# Reading a minibinder's interface with 4-hydroxy-tetrahydrodipicolinate synthase

An isoleucine near the C-terminus of a gammaproteobacterial 4-hydroxy-tetrahydrodipicolinate synthase sits among arginines, with three phenylalanines from an 85-residue minibinder gathered around it. Every structure and binding outcome here is a prediction from modeling, not a measurement.

Target sequence: MDIRGSICALATPFTPEGALDLDAFGRLLDYQIDGGTQAVVVAGSTGEAHMLEHDEFDTLLSFAVRHVDGRVPVIAGTGEAGTAKTVALTRRAASLGADAALVVTPYYVRPTQEGLYRHFVDVADQGGLPVILYNVPGRTGCDLLPETTVLLRDHPGIIGIKEARADAQRIAATAELARADFVYLSGDDGTAVQAMLGGAAGTISVVANLVPAVFRELCDAATAGQADAANAVDARLAPLVDALNGAPNPIAVKSALPWLGLGSAMPRLPLVELAEGTVRDQIRQALIRLAPLAVAA

Starting binder: MSKKELREYVLKELEDRFFDKVAEAREGKNLEEVQELAEEIFEELEEVIKEAKDVKDEEIFEFAEDFMAFLLNFLKYFERKSKKN

Co-folded model of the target and the binder:
Amino acid sequence: MDIRGSICALATPFTPEGALDLDAFGRLLDYQIDGGTQAVVVAGSTGEAHMLEHDEFDTLLSFAVRHVDGRVPVIAGTGEAGTAKTVALTRRAASLGADAALVVTPYYVRPTQEGLYRHFVDVADQGGLPVILYNVPGRTGCDLLPETTVLLRDHPGIIGIKEARADAQRIAATAELARADFVYLSGDDGTAVQAMLGGAAGTISVVANLVPAVFRELCDAATAGQADAANAVDARLAPLVDALNGAPNPIAVKSALPWLGLGSAMPRLPLVELAEGTVRDQIRQALIRLAPLAVAA
Amino acid sequence: MSKKELREYVLKELEDRFFDKVAEAREGKNLEEVQELAEEIFEELEEVIKEAKDVKDEEIFEFAEDFMAFLLNFLKYFERKSKKN
């Protein structure tokens, strides 16, 4: 199993009535595969994991595993604030046929570095899936430090890290940790090219929901060390990434799903649909300028 | 038509008309109507390009070209998906 390159943090389409929209989700999965996406994340934060009931998580993940049918790895978002709950959800994802778990650091509860270490070791030991660490201090209130990550990467069940900090120092430190058996994936679209040119093997991307072929092109150029080509693709992509930053993820990215025939923009409370206005207009116009419905060659 | 009128036509009427129709078809229904509308808007954008040259509005000229490219890619992708064989 090879988890690298252009990876999509999937949105979860809901019907206007608020139910899971499996027909739209199937079209989104097909759009990713047609666009050359190399793996998908189901029920991450972009997928509104915290708004899913247990049976909805099961339904969504089971559907993705069946629909993808082994064409690319299916990664399940299984992070919870407590270790026992994270282990239980990871075991559930394993039983539903996920290929790996994306496990965010415990949010809100603010563990120490020793607590993070023991947490991830327990998840890797008991969860039944290969674990990708996910560090995103801006969402969680805790920061998995490179010194702790270096200890975790020695665990055979821990196969990599999604690092969402975008500062040059953290990008460089995380790139130093990458090995053949421990992948570094960027978690920030705006600095994805810098991360990949600096040693990241790919990106788990939000913008790839809308423009998977363009994002794949970025990843191919950047991971091949083709800085001029990668920067040119990044410059084309930047207006859309910047426009998506105009509202909280996944509100912004979901606003564009209806424009591509990929479901309604409806999120679940406490998230609400992006209001009409300048941000919405900027996203649509940036999308039009990319002309994104090309498929992978 | 003035630069302002041309921009409002493209950025309000043509965009909203097309994407409102696409949003209605999000469950795979009305796709034929979306394809027909895309062809109509493509022709309207060809006239926009001529008008943009006349009023020397290069920004709207480029946007209209991008929108035409978007529509062509949309038609190709959804035609492919509607064909099962």

That isoleucine is the target's I288. The binder meets it with F63, F67 and F70 from helix 3, joined by E15 and F19 from helix 1. Each trial modifies the baseline, meaning the best design so far.

## The charged rim and the helix ends

Binder E15 forms a salt bridge with target R284 and touches I288, while binder D66 pairs with target R289. Should E15D/D66L go into the next design?

Result: No; it is predicted to undermine binding severely. No reliable bound arrangement emerges. Aspartate shortens one acid and leucine removes the other, plausibly leaving both arginines poorly partnered.

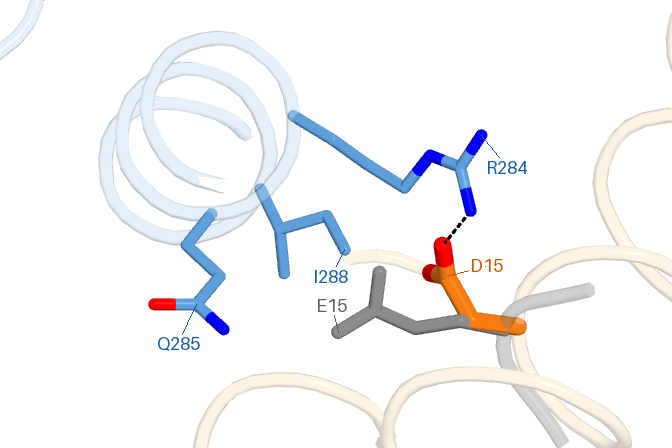
E15D near target R284, Q285 and I288, with the old side chain gray, the new one orange and target residues blue. Throughout, dashed lines are the polar contacts of just the one model drawn; the text follows the consensus of the predictions, so the two can differ.

The binder's loop residue R26 makes a backbone hydrogen bond with target R27 and touches G263 and S264. Its Y77, on helix 3, contacts target Y31, L293 and V295 and hydrogen-bonds to D34. What is your verdict on R26Q/Y77F: help, hindrance or neither?

Result: A large predicted hindrance. Q26 finds target backbone at L262 and G263, but F77 keeps only Y31 and L293, and binder K81 loses its salt bridge to D34. The missing hydroxyl may matter, though the loop changes too.

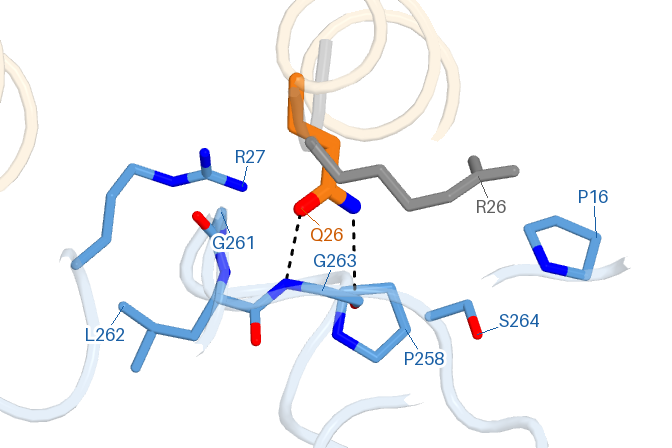
R26Q beside target R27, L262, G263 and S264.

What does E15L/Y77R, replacing the binder's partners for target R284 and D34, do to binding?

Result: It weakens predicted binding. L15 lies against target R284, Q285 and I288, whereas R77 retains only Y31, and binder N73 loses its hydrogen bond to target A291. Arginine might seem a natural partner for D34, but it probably fits this spot less well than tyrosine.

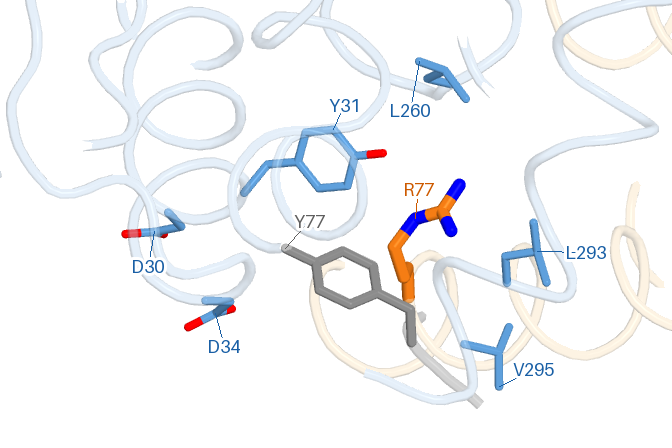
Y77R among target Y31, D34, L293 and V295.

On helix 3, binder F67 rests against target I288, and binder R80 grazes target V295. Would you expect F67L/R80Q to help engagement?

Result: No, modeled engagement falls sharply. L67 still reaches I288, Q80 has no lasting partner, and binder R26 and F78 shed contacts. Leucine may fill the space beside I288 less fully than a ring.

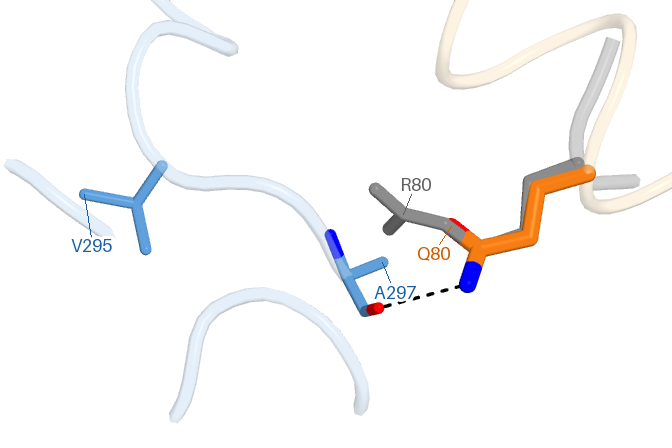
R80Q near target V295 and A297.

## The loop and the aromatic core

E15R/R26L replaces the binder's acid facing target R284 and its loop contact with target R27, G263 and S264. Would you expect it to loosen the hold?

Result: Yes, the predicted hold loosens greatly, and the binder's placement becomes uncertain. R15 could repel R284, while leucine strips the loop of a polar side chain.

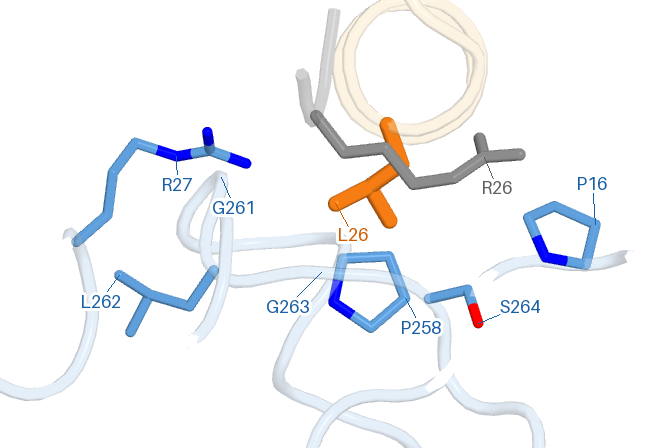
R26L overlaid on the baseline pose, near target R27, G263 and S264.

Binder E27, in the loop, only brushes target R27, whereas binder F70 nestles among target L260, I288, A291 and P292. Should E27R/F70I be carried forward?

Result: No; computed binding suffers badly, with no trustworthy pose. Branched isoleucine probably cannot span that hydrophobic patch, and the added arginine brings like charges together.

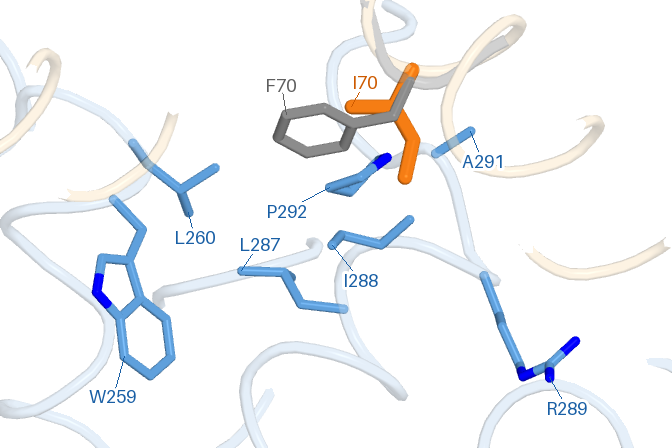
F70I overlaid on the baseline pose, among target L260, I288, A291 and P292.

Binder V22, on helix 1, skims target P258, W259 and G261, and binder F67 meets target I288. Is V22I/F67L a help, a hindrance or neither?

Result: A major hindrance in the model. I22 settles against W259 and L67 keeps I288, but binder R26 and F63 lose contacts. Two poor outcomes now share F67L, which casts suspicion on it without isolating it.

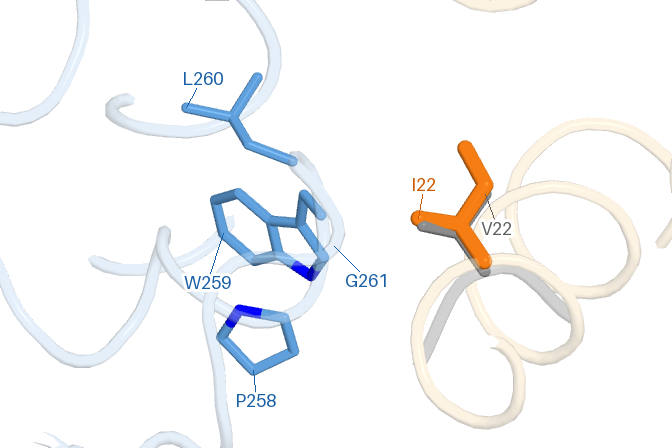
V22I beside target P258, W259 and G261.

Binder R26 lies along target G263 and S264, and binder F74, on helix 3, leans on target L293. What does R26Y/F74A do to binding?

Result: It greatly weakens predicted binding, leaving no dependable contacts to inspect. Alanine likely opens a gap beside L293, and tyrosine lacks arginine's charge and flexibility.

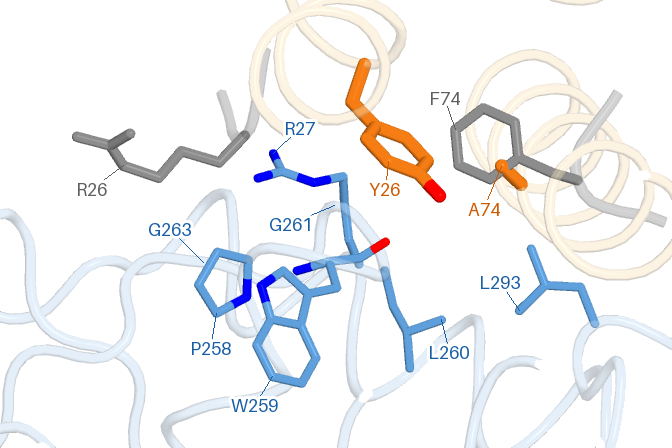
R26Y/F74A overlaid on the baseline pose, near target R27, G263 and L293.

## Along the target's C-terminal helix

Binder D66 pairs with target R289, while binder R80 just reaches target V295. Would you expect D66I/R80S to aid engagement?

Result: No, it is expected to hinder engagement severely, and no convincing complex forms. Both hydrophobic replacements for D66 accompany large losses, suggesting that R289 favors an acidic neighbor.

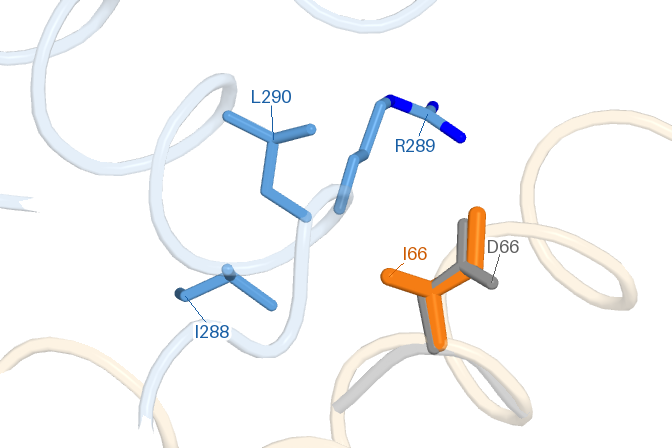
D66I overlaid on the baseline pose, beside target I288 and R289.

Binder D16, on helix 1, forms a salt bridge with target R284, and binder E27 grazes target R27. Would D16Y/E27Q loosen the hold?

Result: Yes, the modeled hold loosens. Y16 lies against R284 and hydrogen-bonds to target D281, while Q27 brushes target P16. These contacts apparently do not repay the lost charge pairing.

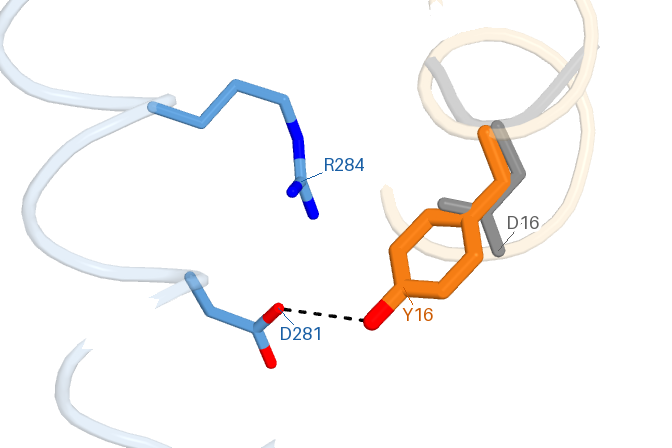
D16Y beside target D281 and R284.

Binder F70 covers the patch around target L260 and I288. One turn along, N73 hydrogen-bonds to the backbone of target A291 and touches L293. Should F70Q/N73R be adopted?

Result: No; predicted binding drops steeply, and the pose is unreliable. Glutamine puts a polar amide against hydrophobic surface, and arginine may be too long to reproduce asparagine's hydrogen bond.

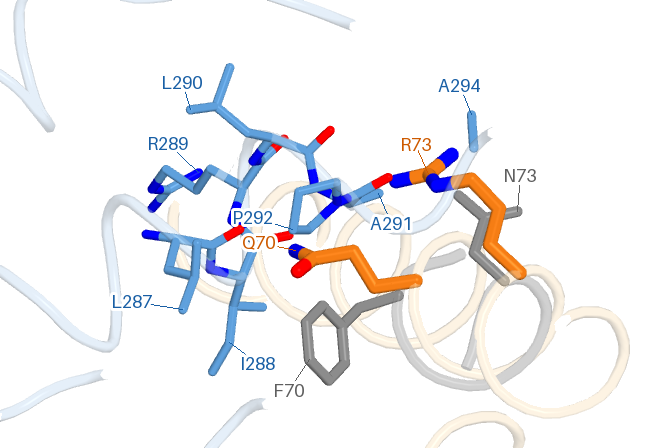
F70Q/N73R overlaid on the baseline pose, near target I288, A291 and P292.

Return to binder E15, beside target R284 and I288, and binder R26, beside target R27, G263 and S264. What is your verdict on E15M/R26A?

Result: A large predicted hindrance, without a credible docking arrangement. Alanine removes most of the loop side chain's reach. Every replacement of R26 has fared badly, though always alongside another change.

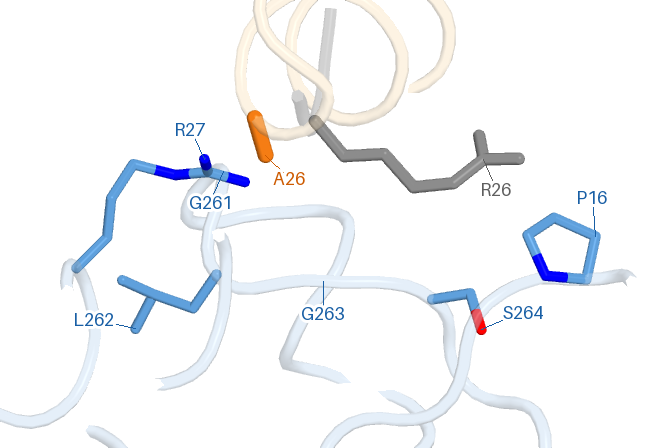
R26A overlaid on the baseline pose, near target R27, G263 and S264.

On helix 1, binder L11 lightly meets target Q285, a turn away from E15 and its salt bridge to target R284. What does L11V/E15G do?

Result: It sharply weakens computed binding, and the binder finds no clear placement. Glycine offers nothing to cover target I288, and both new residues favor helices less, so helix 1 may be destabilized.

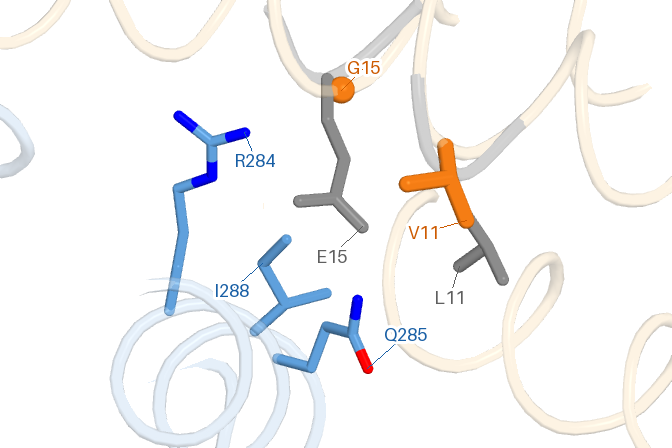
L11V/E15G overlaid on the baseline pose, beside target R284, Q285 and I288.

## The two flanks of the core

Binder E15 pairs with target R284 on one flank, and binder K81, near the end of helix 3, pairs with target D34 on the other. Would you expect E15M/K81R to help engagement?

Result: Yes, it is predicted to help, and both changes enter the baseline. M15 lies along target R284, Q285 and I288, while R81 forms salt bridges with both D30 and D34. Binder L11 gains a backbone hydrogen bond to Q285, although R26, Y77 and F78 give up some packing.

Flexible methionine plausibly suits the nonpolar parts of those target side chains, and arginine's broad charged group can span neighboring acids. Neither change earns sole credit, but the earlier loss with E15M/R26A now points more toward R26A.

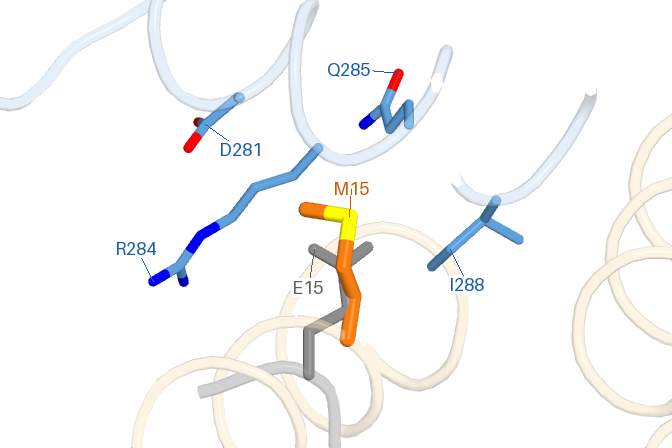
E15M against target R284, Q285 and I288.

In this baseline, binder E59 on helix 3 pairs with target R289, and binder Y77 contacts target Y31, D34 and V295. Would you expect E59D/Y77R to loosen the hold?

Result: Yes, the predicted hold loosens. D59 preserves the salt bridge, but R77 again keeps only Y31, and binder R81 ends up near the like-charged target R27. Losing tyrosine's ring and hydroxyl is the likelier cause.

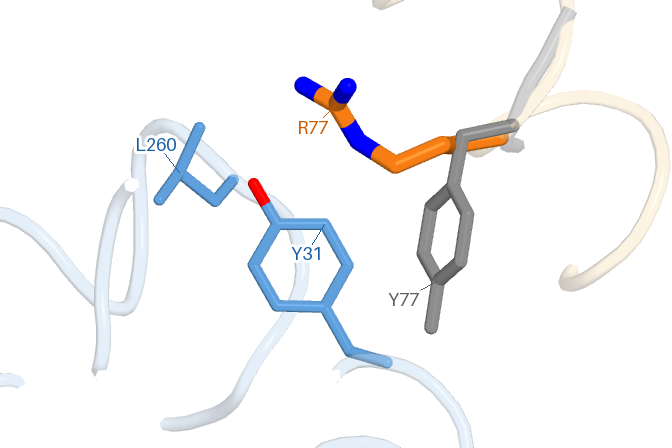
Y77R near target Y31 and L260, with the baseline binder overlaid on the new pose.

Binder L11 now makes a backbone hydrogen bond with target Q285, while binder E27 has no consistent partner. Should L11F/E27G go into the design?

Result: Yes; it is predicted to boost binding and becomes the baseline. F11 keeps the hydrogen bond, and G27 brushes target R27 and G261. Farther away, binder N73 gains contact with target A294, and binder F78 returns to target L293. Glycine may let the loop adjust, but the local contacts do not explain the gain.

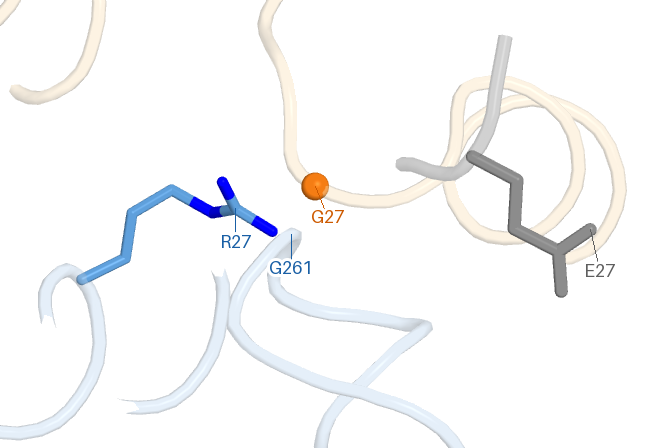
E27G near target R27 and G261, with the previous baseline overlaid on the new pose.

## The whole interface

The best design carries L11F/E15M/E27G/K81R. Its interface is confidently modeled, and its predicted binding is far better than the starting binder's.

Final binder: MSKKELREYVFKELMDRFFDKVAEARGGKNLEEVQELAEEIFEELEEVIKEAKDVKDEEIFEFAEDFMAFLLNFLKYFERRSKKN

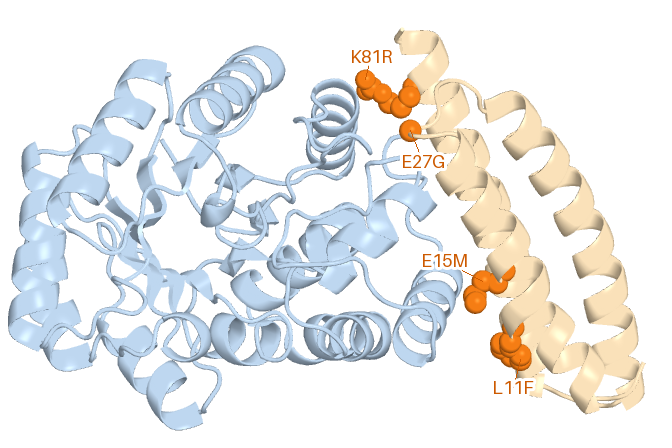
The final complex, with the target pale blue, the binder pale orange and the side chains of L11F/E15M/E27G/K81R as orange spheres.

What does this target want from a binder? The predictions favor an aromatic core, with binder F19, F63, F67 and F70 around target I288, and binder F74 and F78 against target L260 and L293. Around it, they favor acids at binder 16 and 66, facing target R284 and R289, and asparagine at 73 for the backbone of target A291.

On one flank, methionine at binder 15 supplies packing. On the other, tyrosine at 77 and arginine at 81 suit the target's D30, Y31 and D34. The binder's loop keeps R26, now beside target P16 and D21, and accommodates glycine at 27.

The predictions discourage shrinking the core rings or making them polar, removing the acids at 16 and 66, and replacing binder R26 or Y77. Because every change is tested with a partner, each preference remains an inference.